# Designing a minibinder against a DUF2383 domain-containing protein

The target was a DUF2383 domain-containing protein from Methylococcaceae.

Target sequence: MRNFEQVKDVLDHGKALHDQIRNYYETLKQQADNSQIRLKMALDYLSRHEDEQKEMLERFEENARSAILDTWLQFAPSDHVEELLANAAPRPDMTVDEVVKMACAFDDALVTLYKEAAAEMDDPKARDVFNNLAEASEKEKQRIIRDTQQMLHEI

Starting binder: MSELQEILKQIKPLLKAVERNGDNVEEPVDRLEPEVDEADIEGSQKEFFKSALSVLKEEIRENKKKRKKKS

Backbone model:
Amino acid sequence: MRNFEQVKDVLDHGKALHDQIRNYYETLKQQADNSQIRLKMALDYLSRHEDEQKEMLERFEENARSAILDTWLQFAPSDHVEELLANAAPRPDMTVDEVVKMACAFDDALVTLYKEAAAEMDDPKARDVFNNLAEASEKEKQRIIRDTQQMLHEI
Amino acid sequence: MSELQEILKQIKPLLKAVERNGDNVEEPVDRLEPEVDEADIEGSQKEFFKSALSVLKEEIRENKKKRKKKS
Repeated sequence: MRNFEQVKDVLDHGKALHDQIRNYYETLKQQADNSQIRLKMALDYLSRHEDEQKEMLERFEENARSAILDTWLQFAPSDHVEELLANAAPRPDMTVDEVVKMACAFDDALVTLYKEAAAEMDDPKARDVFNNLAEASEKEKQRIIRDTQQMLHEI
Repeated sequence: MSELQEILKQIKPLLKAVERNGDNVEEPVDRLEPEVDEADIEGSQKEFFKSALSVLKEEIRENKKKRKKKS
């Protein structure tokens, strides 16, 4: 059961989730067979993406006004990312398609998390923060699908 | 041909060479890196190509280690 949080606490949680997702991709990459070069390419791409998303949250926290970051909400975040990670035991025979499906599932779970946070915000500026994060997660999902379909099929 | 397609066309034979024969194509990979950096393509596409080239370099390095152990 999650605690009540300020906006900054939800952002810190998002950063921790991106670290956990990145670690999942790095673990798969380390376990992948040397013949699975395309899988390693996809996992490296996904891992870098998670780092970039964490860095965006870090920069937002460094630059945002304290009034926004300190805004209170009563929020018990869903455990969807954690449940996905708990059920996604790394396997040496993972396919690119399976990894892309997991990446999409992680982004869908983040969309849900941020929409739930937005729903708990009375302040419209703080609500916009979470709605923008949900939109960003949806856009990243679409980019992942496009990039993996377009480029891995052509190489 | 777009810049995206030009880069794909250059990566494909390098990937096949490493994948099928374990060839050392480090020099052509190194020449392609600045082309990816300067290409007029979307940032996420650049990230993907950077990942692809990074993984190729690692596989080339690992293949060198394997060949030294066998000799």

All structures and binding outcomes described here were predicted by computer rather than measured.

## 1. I11S and Q45N

The first variant made the swaps I11S and Q45N in the starting binder, which served as the reference. Predicted affinity was far lower.

Ile11, in the binder's first helix, had rested against target Ile155, which serine only grazed. In the third helix, Asn45 kept the contact that glutamine had made with target Met151. Lost hydrophobic packing at position 11 seemed the likelier cause, although neither swap was tried alone.

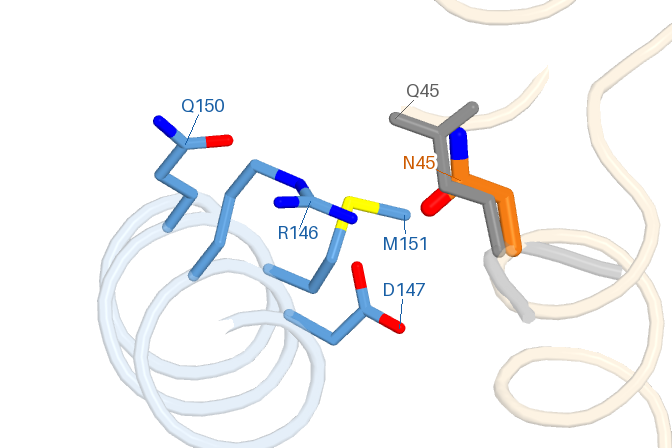
Q45N near target Asp147, Gln150 and Met151, with the old side chain in gray, the new one in orange and target residues in blue. These views use one predicted model apiece and draw its polar contacts as dashes; a bond that most other predictions lack is treated as absent in the text.

## 2. L8K and L15E

Swaps L8K and L15E replaced two first-helix leucines with charged residues, and computed binding went down sharply.

Binder Leu8 had lain against target Met151 and Glu154. Lysine kept Met151 but traded Glu154 for Gln150, hydrogen bonding to its backbone. Binder Leu15 had covered target Ile37, Arg38 and Ile155, whereas glutamate engaged only Arg38, through packing and a salt bridge. The new polar contacts apparently could not repay the cost of placing charges against a largely hydrophobic surface. The reference stayed unchanged.

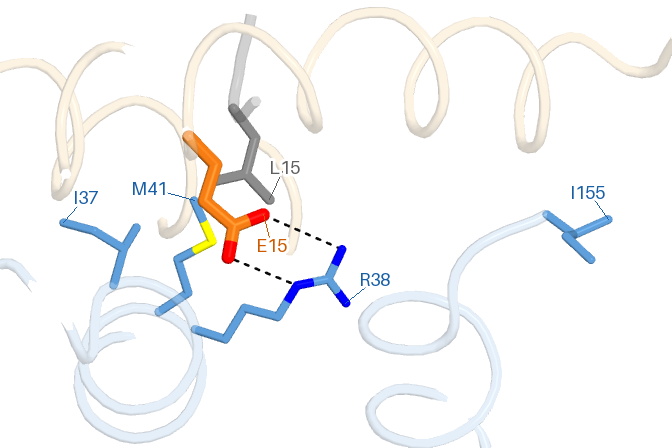
L15E beside target Ile37, Arg38, Met41 and Ile155.

## 3. E47D and L56Q

With E47D and L56Q, both in the third helix, the modelled interaction became much weaker.

The shorter Asp47 lost glutamate's packing against target Tyr45 while remaining near the like charge of target Glu52. Binder Leu56 had contacted target Met41, but glutamine merely brushed Ile37. Each swap removed nonpolar contact, so either or both could have been responsible, and neither was kept.

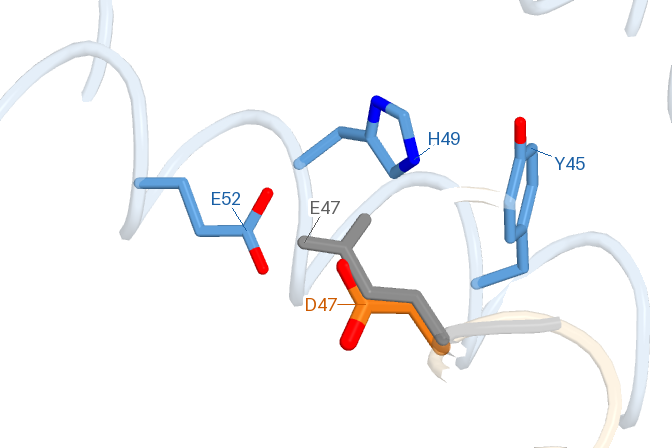
E47D among target Tyr45, His49 and Glu52.

## 4. L4A and V55I

This variant paired L4A in the first helix with V55I in the third. Predicted affinity was about the same, and the reference was retained.

Ala4 gave up leucine's contact with target Met151, while Ile55 sat against target Lys40, Met41 and Asp44 just as valine had. Elsewhere, binder Glu42 and Glu47 gained salt bridges to target Arg143 and Arg48, respectively. Leu4 may have been dispensable, or gains and losses may have cancelled.

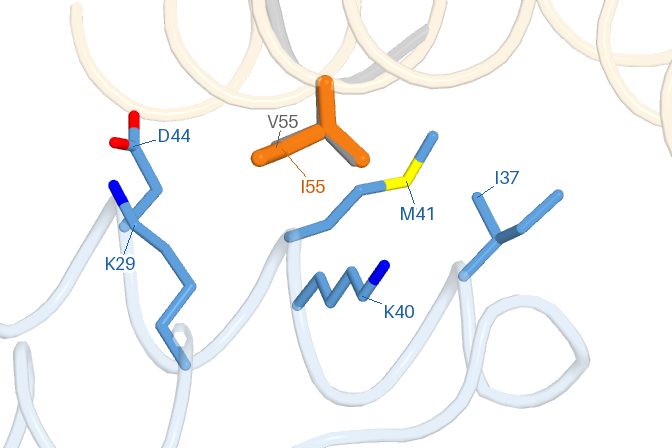
V55I with target Ile37, Lys40, Met41 and Asp44.

## 5. I11L and E59Q

The swaps I11L and E59Q were neither favored nor disfavored by the calculation, and were not carried forward.

Binder Leu11 preserved the packing against target Ile155, as suited a similar hydrophobic side chain. In the third helix, Gln59 lost the salt bridge to target Lys40, but still touched Ile37 and added Asn34. That salt bridge therefore did not appear essential.

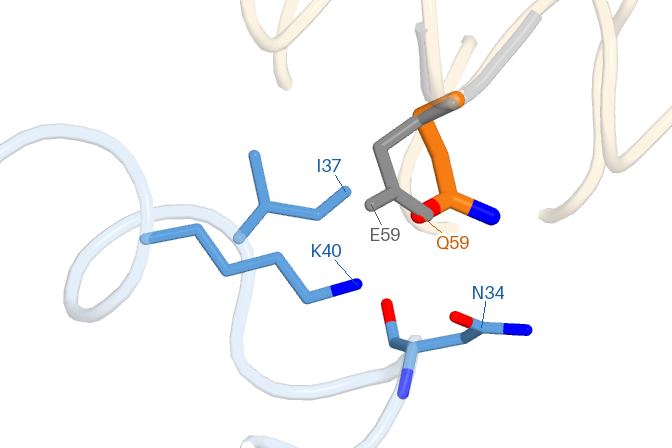
E59Q alongside target Asn34, Ile37 and Lys40.

## 6. E19Q and E59D

When E19Q in the first helix was combined with E59D, computed binding went down.

Binder Gln19 stayed against target Ile37 but, being neutral, lost the salt bridge to Arg38. Binder Asp59 retained both its contact with target Ile37 and its pairing with Lys40. The missing bridge was the visible change, yet its effect could not be separated from that of shortening residue 59. The starting binder remained the reference.

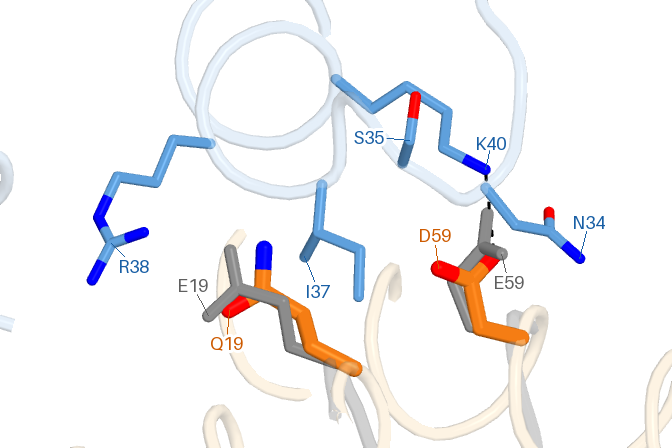
E19Q and E59D near target Ile37, Arg38 and Lys40.

## 7. K50F and S51A

Adjacent third-helix residues received the swaps K50F and S51A. Predicted affinity was higher, and this variant became the reference.

Binder Ser51 had hydrogen bonded to target Asp44, Arg48 and the backbone of Tyr45. Alanine gave up those bonds but still nestled against Asp44 and Tyr45. Binder residue 50 only skimmed target Arg48, whether lysine or phenylalanine.

The contacts alone did not explain the gain. Alanine may have helped because it favors helices and is cheaper to bury than serine, whose hydroxyl must shed water. Removing a positive charge near Arg48 could also have contributed.

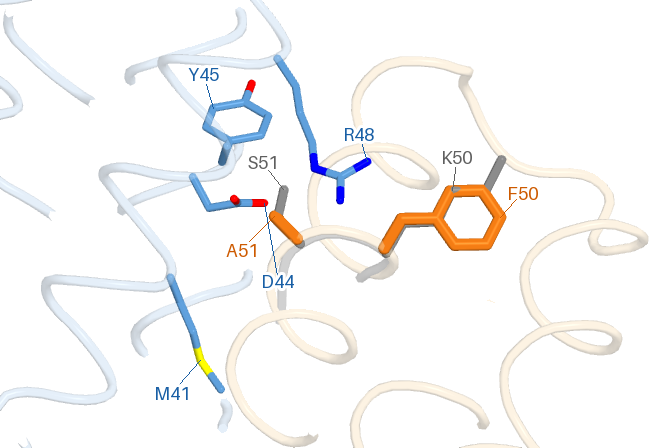
K50F and S51A with target Met41, Asp44, Tyr45 and Arg48.

## 8. V55A and E59D

Adding V55A and E59D to the new reference was strongly disfavored by the calculation.

No reliable bound arrangement emerged, so the new contacts could not be read. Binder Val55 had packed against target Lys40, Met41 and Asp44, and alanine plausibly left that space underfilled. However, E59D had also been part of the weaker variant 6 and may have shared responsibility. Both swaps were dropped.

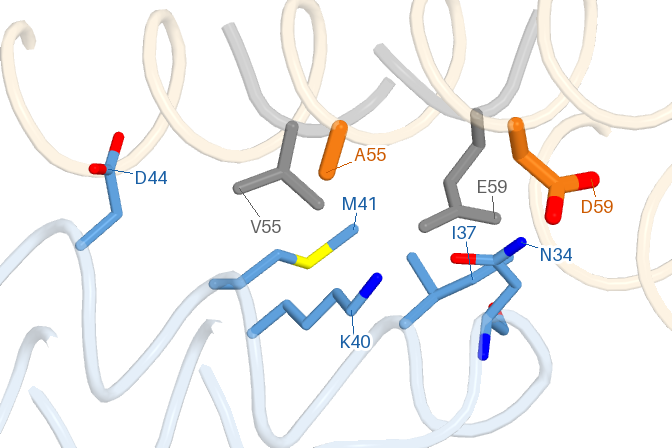
V55A and E59D shown with target Ile37, Lys40, Met41 and Asp44.

## 9. S44Q and A51V

Swaps S44Q and A51V enlarged two third-helix side chains. The modelled interaction got weaker, leaving the reference in place.

Binder Ser44 had hydrogen bonded to target Arg146 and Asp147, whereas the longer glutamine bonded to Tyr45, His49 and Arg143. Binder Val51 kept alanine's partners, but Leu56 lost contact with target Met41. The branched valine may have nudged the helix away, or the new hydrogen bonds may have been poorer substitutes for the old.

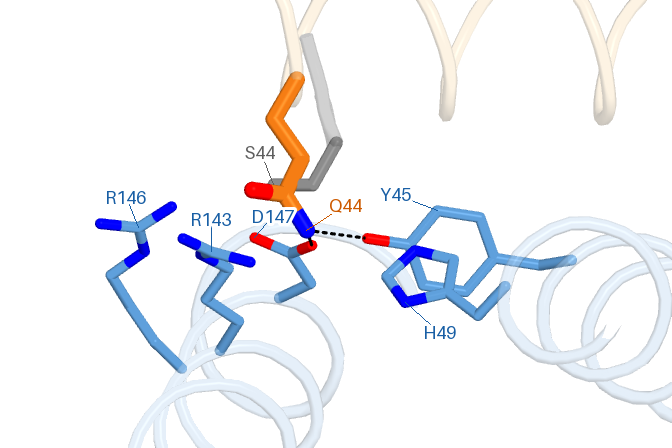
S44Q amid target Tyr45, His49, Arg143, Arg146 and Asp147.

## 10. L15A and A51R

A variant carrying L15A and A51R had lower predicted affinity and was set aside.

Binder Ala15 scarcely reached target Ile37 and Arg38, and no longer met Ile155. Binder Arg51 formed a salt bridge with target Asp44, but left Tyr45 and approached the positive Arg48. Binder Ser44 also lost its hydrogen bond to target Asp147. Reduced packing and charge repulsion could each have outweighed the new bridge.

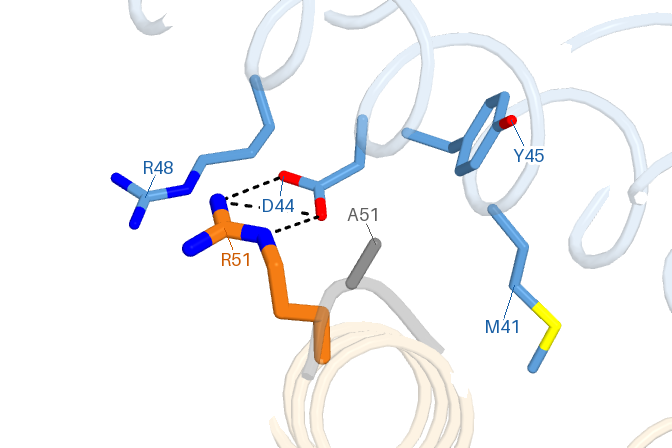
A51R next to target Asp44, Tyr45 and Arg48.

## 11. E47I and S54T

Next came E47I and S54T, both in the third helix. Computed binding went up, and these swaps joined K50F and S51A in the reference.

Binder Glu47 had formed a salt bridge with target Arg48, but also lay near the negative Glu52. Isoleucine removed that like-charge pairing and fitted against Tyr45, Arg48, His49 and Glu52, a reminder that even charged residues offer carbon chains for packing.

Binder Thr54 hydrogen bonded to target Arg48, which serine had hardly reached, and binder Glu58 gained a salt bridge to target Lys29. Both swaps offered plausible benefits, so neither could be credited alone.

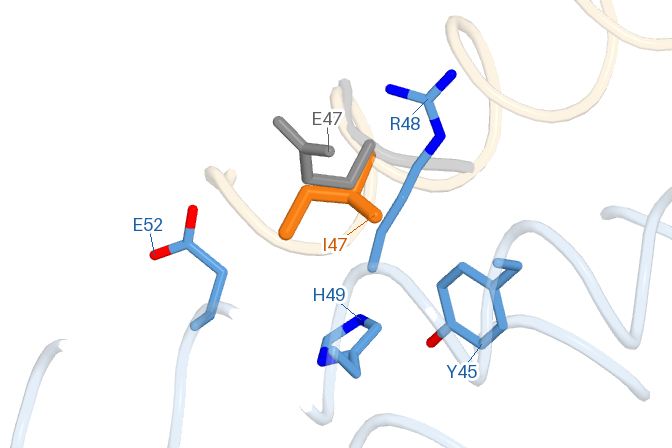
E47I with target Tyr45, Arg48, His49 and Glu52.

## 12. L15Y and K70A

Introducing L15Y and K70A left the modelled interaction essentially unchanged, so the reference stood.

Binder Tyr15 covered target Ile37, Arg38 and Ile155 as leucine had, and added a hydrogen bond to Arg38. Meanwhile, binder Glu19 lost its contacts with target Ile37 and Arg38, and binder Lys12 left target Ile155, suggesting an even exchange. Position 70, near the binder's C terminus, made no lasting target contact in either form.

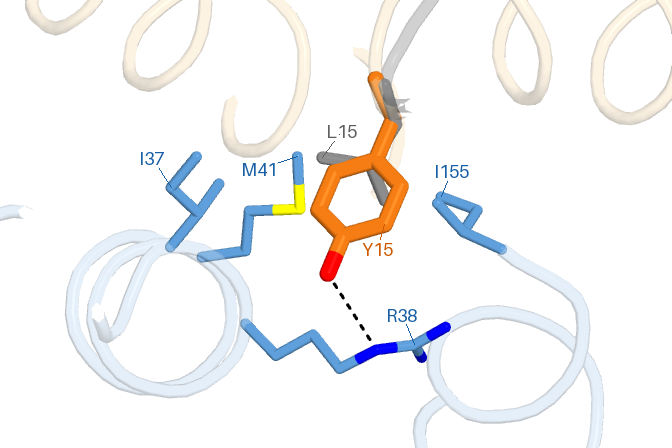
L15Y near target Ile37, Arg38, Met41 and Ile155.

## 13. F48Y and A51F

The third-helix swaps F48Y and A51F gave a far lower predicted affinity and were discarded.

The binder could not be placed with confidence, leaving only the old contacts as clues. Its Phe48 had sat among target Tyr45, Met151, Leu152 and Ile155, where an added hydroxyl might have been costly to bury. Its Ala51 had fitted against target Asp44 and Tyr45, perhaps with no room for a ring.

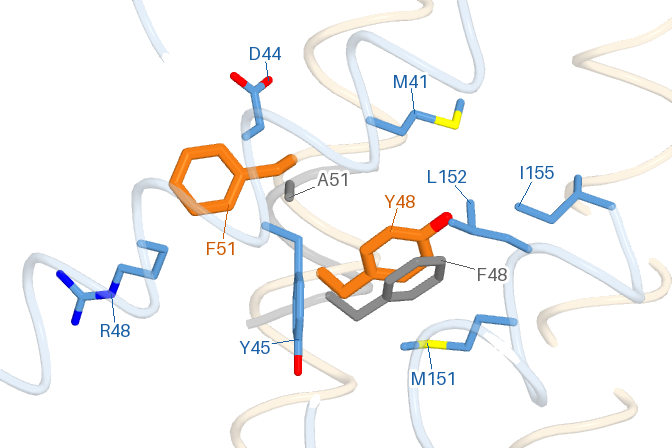
F48Y and A51F shown with target Asp44, Tyr45, Met151, Leu152 and Ile155.

## 14. I11L and L15Y

With I11L and L15Y together in the first helix, computed binding held about level, and the reference was kept.

Both new side chains preserved their predecessors' packing, including the shared contact with target Ile155. Binder Glu19 again lost its salt bridge to target Arg38, this time without a replacement hydrogen bond from Tyr15, and binder Phe48 lost touch with target Ile155. The Glu19 bridge thus seemed less important than variant 6 might have suggested.

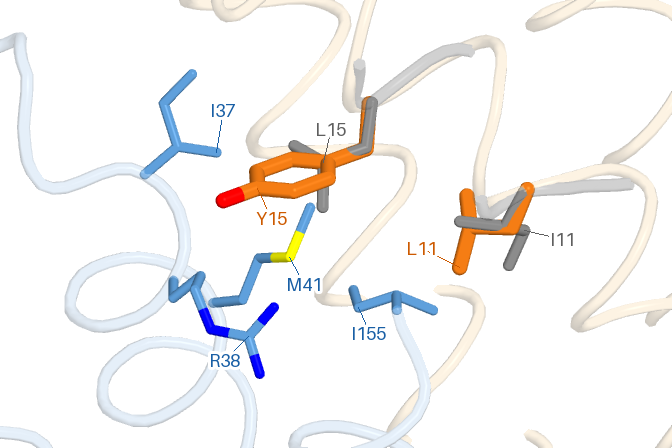
I11L and L15Y beside target Ile37, Arg38, Met41 and Ile155.

## 15. I47Y and A52Y

Swaps I47Y and A52Y placed two tyrosines in the third helix. The modelled interaction got far weaker, and neither was adopted.

Of isoleucine's partners, binder Tyr47 retained only target Glu52. Binder Ala52 had touched just target Met41, whereas tyrosine also reached Met151, Leu152 and Ile155, hydrogen bonding to the backbone of Met151 and Leu152. At the same time, binder Leu8 lost target Met151, and binder Ile11 and Phe48 lost target Ile155. The ring at position 52 may have gained its contacts by displacing its neighbors, compounding the losses at position 47.

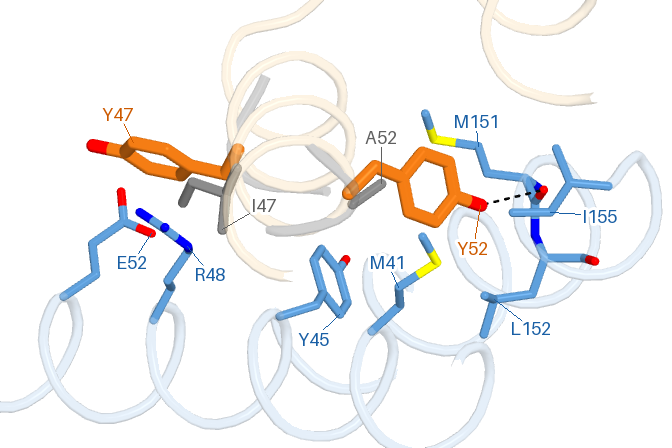
I47Y and A52Y with target Met41, Tyr45, Glu52, Met151, Leu152 and Ile155.

## 16. L15Y and I60V

Combining L15Y with the third-helix swap I60V made no appreciable difference to predicted affinity.

Binder Tyr15 repeated the exchange seen in variant 12, gaining a hydrogen bond to target Arg38 while binder Lys12 and Glu19 lost contacts. Neither isoleucine nor valine at position 60 engaged the target consistently. The reference did not change.

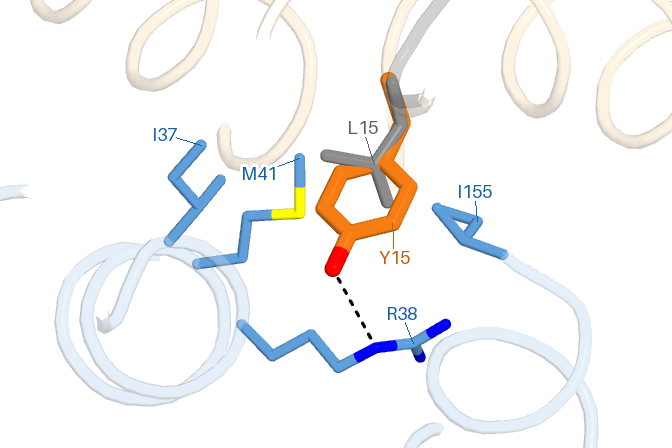
L15Y among target Ile37, Arg38, Met41 and Ile155.

## What the target wanted from a binder

The best design was variant 11, carrying E47I, K50F, S51A and S54T. Its predicted affinity was higher than that of the starting binder, and its interface was modelled with confidence.

Final binder: MSELQEILKQIKPLLKAVERNGDNVEEPVDRLEPEVDEADIEGSQKIFFFAALTVLKEEIRENKKKRKKKS

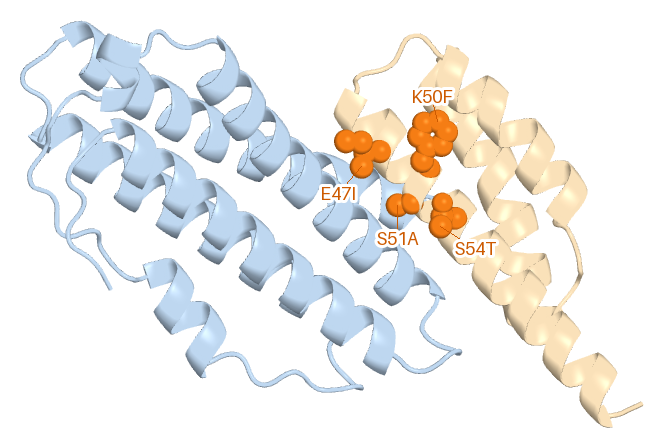
The whole final complex, with the target in pale blue, the binder in pale orange and side chains that differ from the start as orange spheres.

The predictions favored hydrophobic coverage of target Ile37, Met41, Tyr45, Met151, Leu152 and Ile155. The binder supplied it mainly through Leu8, Ile11 and Leu15 in the first helix and Ile47, Phe48, Val55 and Leu56 in the third. Leucine at 11, tyrosine at 15 and isoleucine at 55 appeared tolerated, while positions 51 and 52 seemed best kept as small as alanine.

Around that core, the favored design placed short hydrogen-bonding side chains: Ser44 against target Arg146 and Asp147, and Thr54 against target Arg48. Binder Glu19, Glu42, Glu58 and Glu59 paired with positive target residues, although the bridges from 19 and 59 could each be lost with little computed change.

Because swaps came in pairs, lessons about single positions remained inferences. Overall, the calculation disfavored variants that put polar or charged residues into the hydrophobic face, shrank positions 15 or 55 to alanine, shortened Glu59 to aspartate, or added bulk at 51 or 52. Where existing packing was sacrificed, extra hydrogen bonds and salt bridges did not raise predicted affinity.